A lone phenylalanine sits among leucines and isoleucines on the helical surface of this target, a bacterial cytoplasmic protein or one domain of it. Charged side chains border the hydrophobic patch. The binder is a 64-residue minibinder that meets the site with two helices.

Target sequence: MKKRDSELFKPLVETSERYLRDYCDGKQDDDERAKIALRVLSLYRQILKVEKQREQIKAEWKKLITGVAELKKGAKKTPKKKQGKNLRKTQSRCS

Starting design: SNKKSVKIVASSGEFFIAILKEQGASPSMKKEFKQVLKDIGKLLGNSPEVKKTVDKYKKEIDNV

Every structure and binding outcome here is predicted by computer rather than measured. Each trial mutates the best design so far and is compared with it.

## Trial 1

What happens when F15Y adds a hydroxyl to an aromatic ring in the binder's first helix?

Prediction: The variant ranks worse. Binder F15 lies against target D5, L8, F9 and I47, whereas the tyrosine version cannot be placed reliably. The hydroxyl may be awkward to accommodate in this particular design.

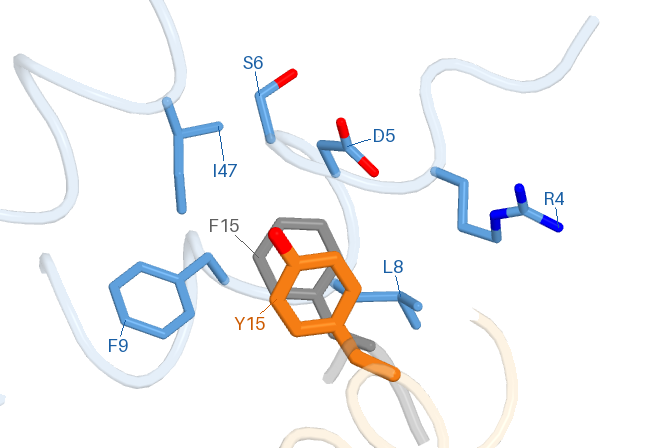
F15Y near target D5, L8, F9 and I47, with the old side chain gray, the new one orange and target residues blue. Only one of the repeated predictions is pictured each time, with dashes for its possible hydrogen bonds; the text goes by what most predictions agree on, which may be fewer bonds.

## Trial 2

How does S11I, which swaps a small polar residue in the first helix for a branched hydrophobic one, fare?

Prediction: S11I is predicted to impair binding. Binder S11 only grazes target L8, and with isoleucine no dependable complex emerges. There may be less room here than the light contact suggests.

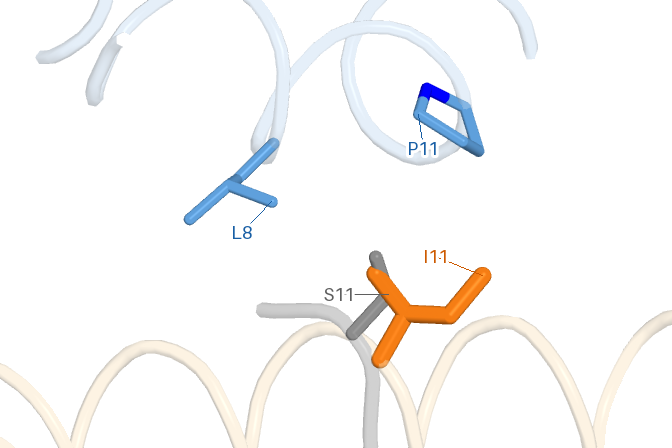
S11I beside target L8 and P11.

## Trial 3

What follows from V36T in the binder's second helix?

Prediction: Predicted affinity is lower, so the starting design stays. Binder V36 just brushes target L43. Threonine has a similar shape with a hydroxyl in place of one methyl, yet the variant's placement is uncertain. So faint a contact does not explain the loss.

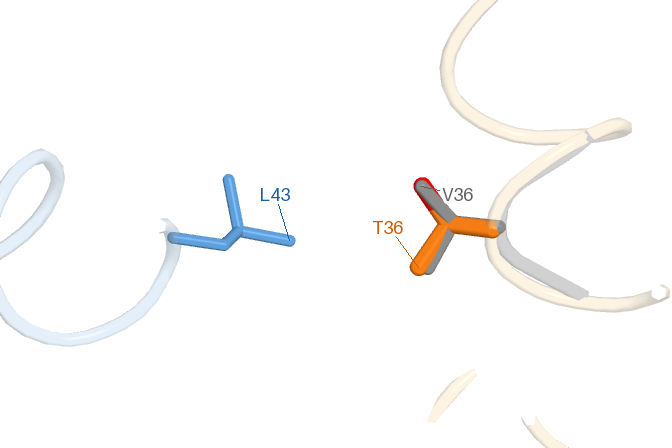
V36T beside target L43, with the variant overlaid on the earlier design's pose.

## Trial 4

What do E22D/K42I, one mutation in each interface helix, do together?

Prediction: The pair is predicted to boost binding greatly, and both mutations are carried forward. Binder E22 sits near target D5, another negative charge, while the shorter D22 forms a salt bridge with target R54. Binder I42 gives up the lysine's salt bridge to target E32 but keeps the backbone hydrogen bond with target R33 and the contact with target I36. Trading repulsion for attraction plausibly helps, as may setting one isoleucine against another, but neither mutation is tested alone.

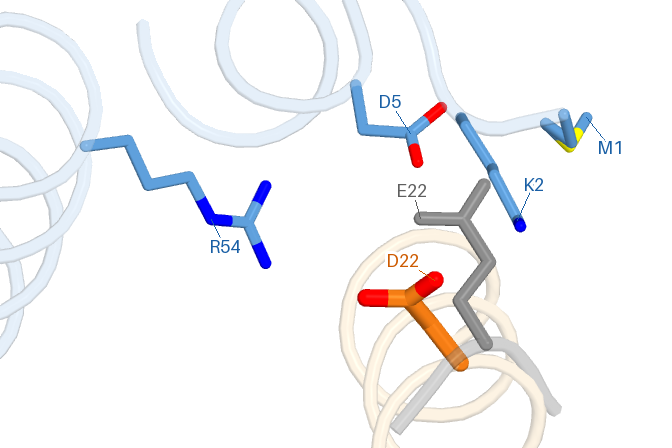
E22D among target M1, K2, D5 and R54.

## Trial 5

How does the design respond to F16V in its first helix?

Prediction: Predicted affinity decreases sharply. Binder F16 rests against target F9 and L43, and the valine variant has no reliable binding mode. Valine is probably too short to span these two hydrophobic residues.

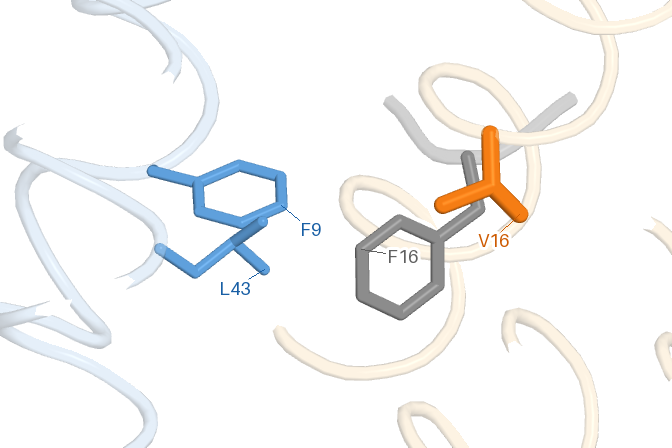
F16V with target F9 and L43.

## Trial 6

Where does K4A/L43M rank?

Prediction: It ranks far worse. Binder K4, in the first helix, makes no lasting target contact, but binder L43, in the second, nestles against target Y19, R33 and I36. The double mutant cannot be positioned with confidence. Replacing branched leucine with flexible methionine is the likelier cause, though the two effects are not separated.

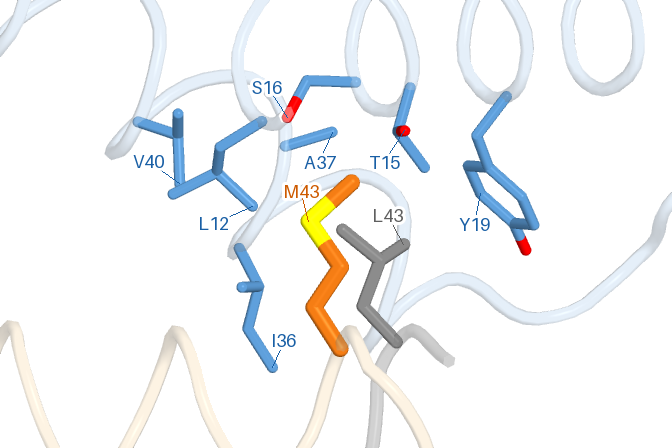
L43M surrounded by target L12, T15, S16, Y19, I36 and V40.

## Trial 7

What is the effect of introducing two alanines with S12A/G45A?

Prediction: Together they are predicted to diminish binding severely. Binder S12, in the first helix, touches target F9, and the loop residue G45 skims target R33. No trustworthy arrangement remains afterward. The serine's hydroxyl or the glycine's backbone freedom could matter, and the contacts do not say which.

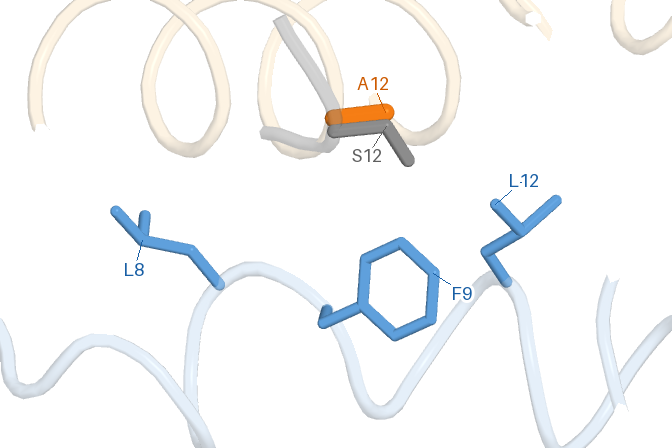
S12A next to target L8, F9 and L12.

## Trial 8

How does K4Q/V9L, with both mutations early in the first helix, compare?

Prediction: Predicted affinity is much lower. Neither position holds a steady target contact before or after. Elsewhere, however, binder F16 loses its contact with target F9, and binder D22 its salt bridge to target R54. The effect seems indirect, perhaps through a shift in how the helix sits.

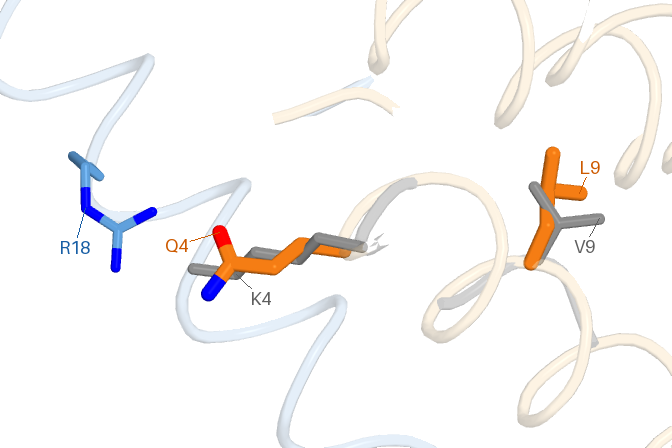
K4Q/V9L shown with target R18.

## Trial 9

What comes of F15Y/Q35D, which adds a hydroxyl to the first helix and a negative charge to the second?

Prediction: This combination ranks far worse. Binder F15 contacts target D5, L8, F9 and I47, while binder Q35 hardly reaches target R39. The variant has no convincing fit, so there is no evidence that the aspartate pairs with that arginine. Trial 1 casts suspicion on the tyrosine, but aspartate, a poor helix former, may contribute.

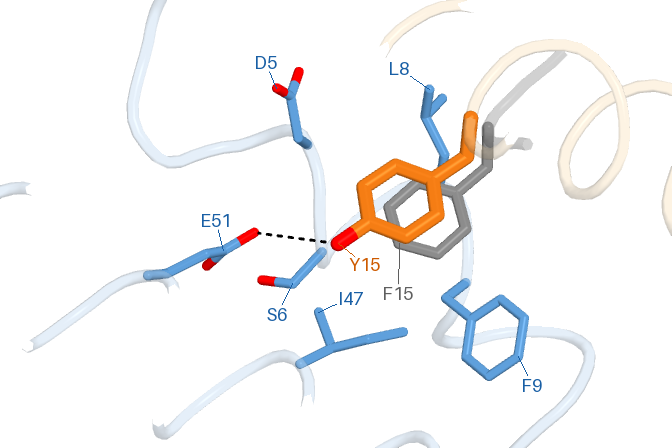
F15Y among target D5, S6, L8, F9, I47 and E51.

## Trial 10

What does S11L do in the first helix?

Prediction: S11L is predicted to impair binding heavily. In the best design so far, binder S11 sits against target L8, and leucine leaves the complex poorly defined. Both leucine and isoleucine lose ground here, suggesting that the helix runs too close to the target for a bulky side chain.

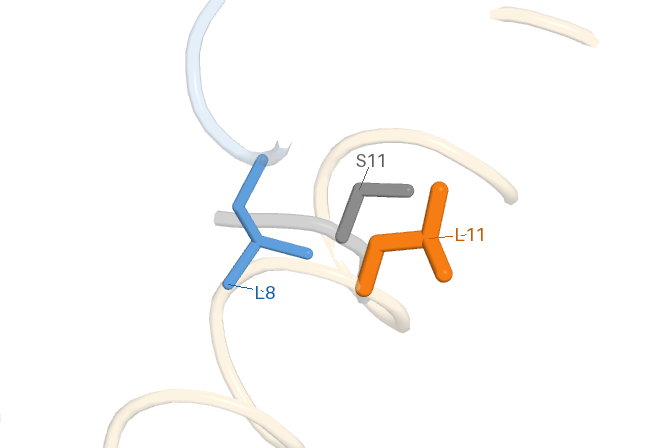
S11L beside target L8.

## Trial 11

What happens when I40V trims one carbon from a side chain in the second helix?

Prediction: Predicted affinity increases, and I40V joins E22D/K42I in the best design so far. Valine keeps the isoleucine's contact with target L12. New contacts appear elsewhere: binder I19 with target M1, binder F33 with target L43, and binder V36 with target R39. The smaller residue may let both helices settle more closely onto the target.

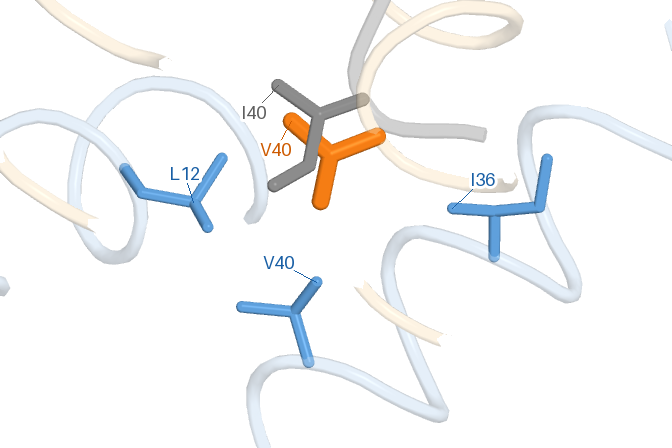
I40V with target L12, I36 and V40.

## Trial 12

How does D39L, which removes a charge from the second helix, turn out?

Prediction: It ranks worse. Binder D39 leans on target I36 and forms a salt bridge with target R39. Leucine touches both residues but cannot pair with the charge. The binder's E32 picks up a salt bridge to target R39, apparently without making up the difference.

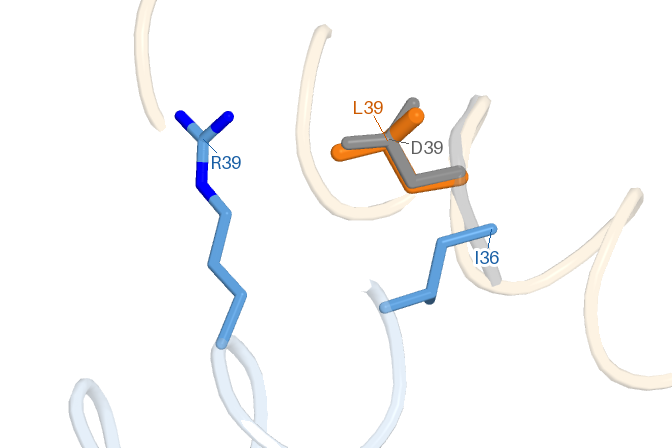
D39L beside target I36 and R39.

## Trial 13

What results from exchanging one ring for another with F15H?

Prediction: Predicted affinity is far lower. Binder F15 now lies among target M1, D5, S6, L8, F9 and I47, while the histidine variant has no dependable placement. A smaller, more polar ring probably fills this largely hydrophobic pocket poorly.

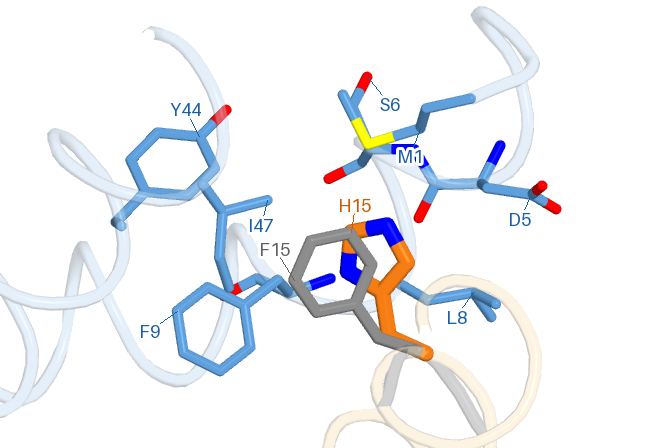
F15H overlaid on the earlier design's pose, with target M1, D5, S6, L8, F9, Y44 and I47.

## Trial 14

How does histidine fare in the second helix, as D39H?

Prediction: D39H is predicted to diminish binding greatly. The aspartate's contact with target I36 and salt bridge to target R39 give way to an uncertain complex. Neither histidine nor leucine supplies a negative charge, which points to the pairing with R39 as this position's main contribution.

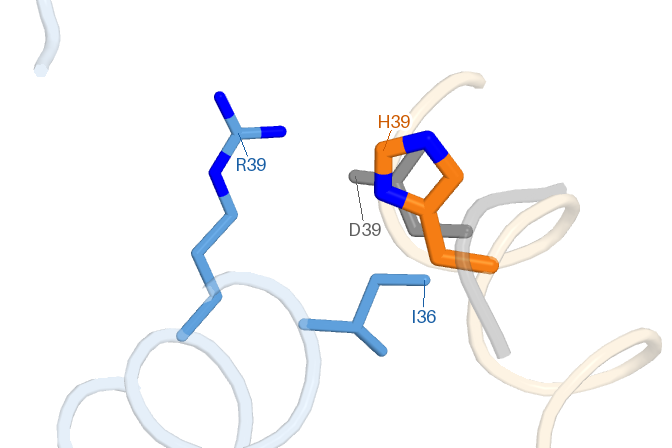
D39H beside target I36 and R39.

## Trial 15

What changes when D22N turns an acid in the first helix into an amide?

Prediction: Predicted affinity is about the same, and D22 stays. By this stage binder D22 no longer shows its salt bridge. It hydrogen-bonds to the backbone of target M1, shares a backbone hydrogen bond with target R54, and lies near the like charge of target E51. Asparagine keeps both bonds, rests against M1 and hydrogen-bonds to E51. These seemingly friendlier contacts bring no clear gain, but they suggest the charge is dispensable here.

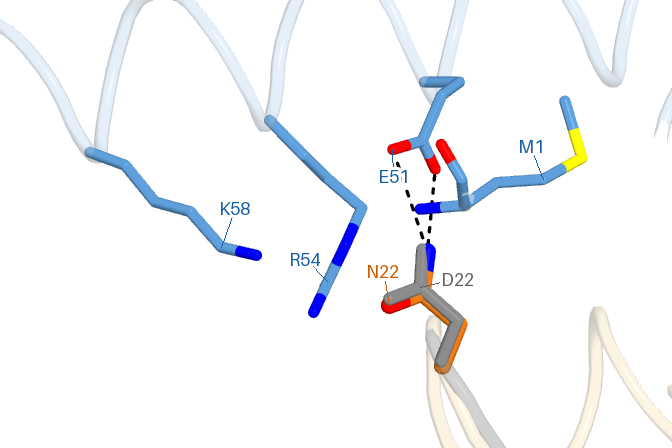
D22N among target M1, E51, R54 and K58.

## Trial 16

What does V36T do in a design that carries E22D/I40V/K42I?

Prediction: It ranks better and is carried forward. Binder V36 touches target R39 and L43, while T36 keeps only the contact with L43, so the contacts do not account for the gain. The same mutation ranks worse in trial 3, showing that its predicted effect depends on the rest of the binder. Position 40, one helical turn away and now valine, is one possible influence.

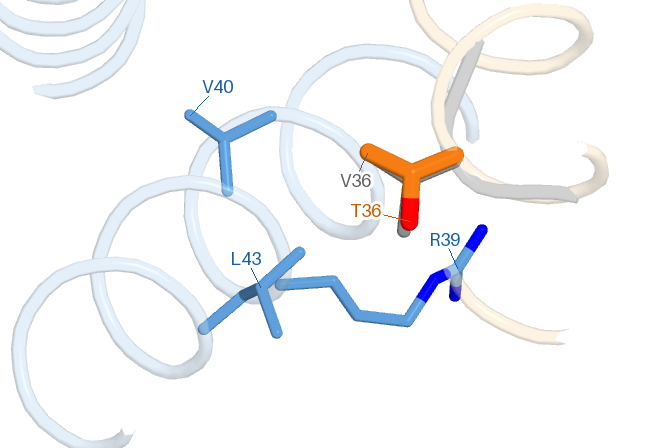
V36T with target R39, V40 and L43.

## Trial 17

How does I19S, which puts a small polar residue in the first helix, affect the design?

Prediction: Predicted affinity decreases steeply. Binder I19 spans target M1 and I47, whereas serine scarcely reaches M1. Other contacts rearrange too. Binder I8 meets target P11, binder S11 trades packing against target L8 for a hydrogen bond to its backbone, and binder F15 gains target L8 but loses Y44. Binder D22 is also no longer close to target E51. None of this appears to replace the lost hydrophobic contact.

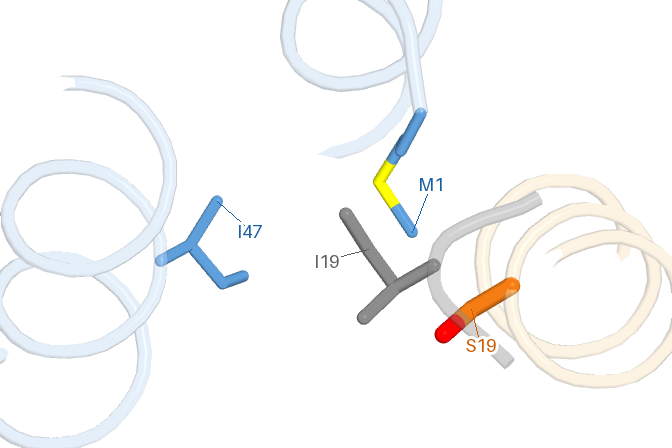
I19S beside target M1 and I47.

## Trial 18

Where does F15Y rank when added to E22D/V36T/I40V/K42I?

Prediction: It ranks about level, and F15 is retained. Both rings contact target M1, D5, F9 and I47. Tyrosine adds target L8 and drops S6 and Y44, while binder S11 gains a hydrogen bond to the backbone of L8. In contrast to trials 1 and 9, this design seems able to accommodate the hydroxyl, though without benefit.

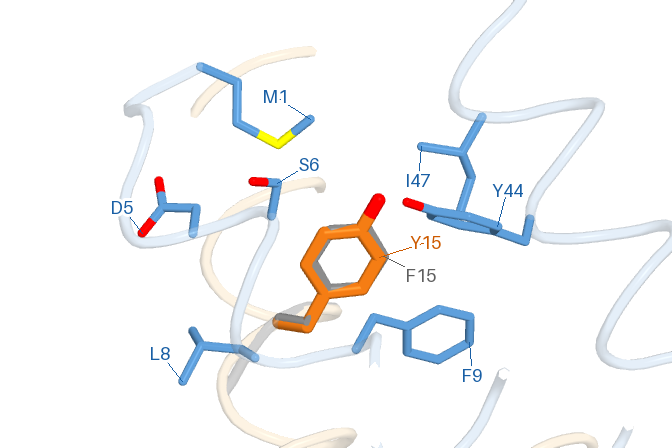
F15Y among target M1, D5, S6, L8, F9, Y44 and I47.

## What the predictions favor

The best design overall carries E22D/V36T/I40V/K42I. It ranks far better than the start, and its interface is modelled with confidence.

Final design: SNKKSVKIVASSGEFFIAILKDQGASPSMKKEFKQTLKDVGILLGNSPEVKKTVDKYKKEIDNV

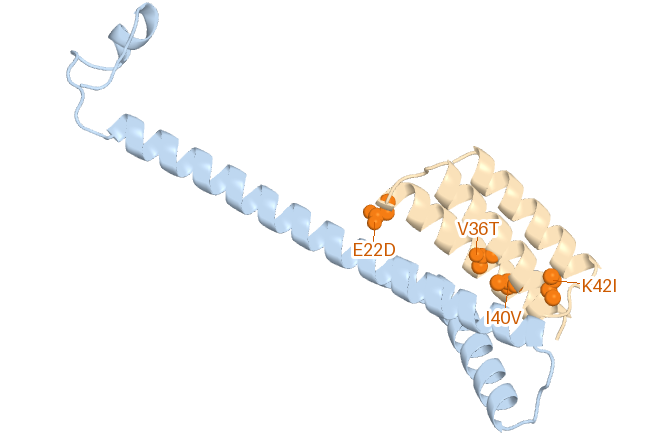
The whole final complex, with the target pale blue, the binder pale orange and the side chains that differ from the start as orange spheres.

On the binder's first helix, the predictions favor large hydrophobic side chains around the target's phenylalanine and its neighbors. Binder F15 covers target F9 and I47, binder F16 spans target F9 and L43, and binder I19 reaches target M1 and I47. Smaller replacements at any of the three rank far worse, and tyrosine at 15 is at best neutral. Binder position 11, facing target L8, does better with serine than with bulky hydrophobic residues. At position 22, aspartate and asparagine serve about equally near target M1, E51 and R54.

On the second helix, the predictions favor aspartate at 39 to pair with target R39, and valine over isoleucine at 40 against target L12. Threonine at 36 is preferred only in the design carrying the other retained mutations. Binder I42 and L43 cover the area around target R33 and I36, though the evidence for each comes from paired mutations.

The changes to avoid are shrinking the first helix's hydrophobic anchors, crowding position 11 and removing the charge at 39. Binder positions with no target contact also deserve care, since mutating them can disturb the modelled interface from a distance.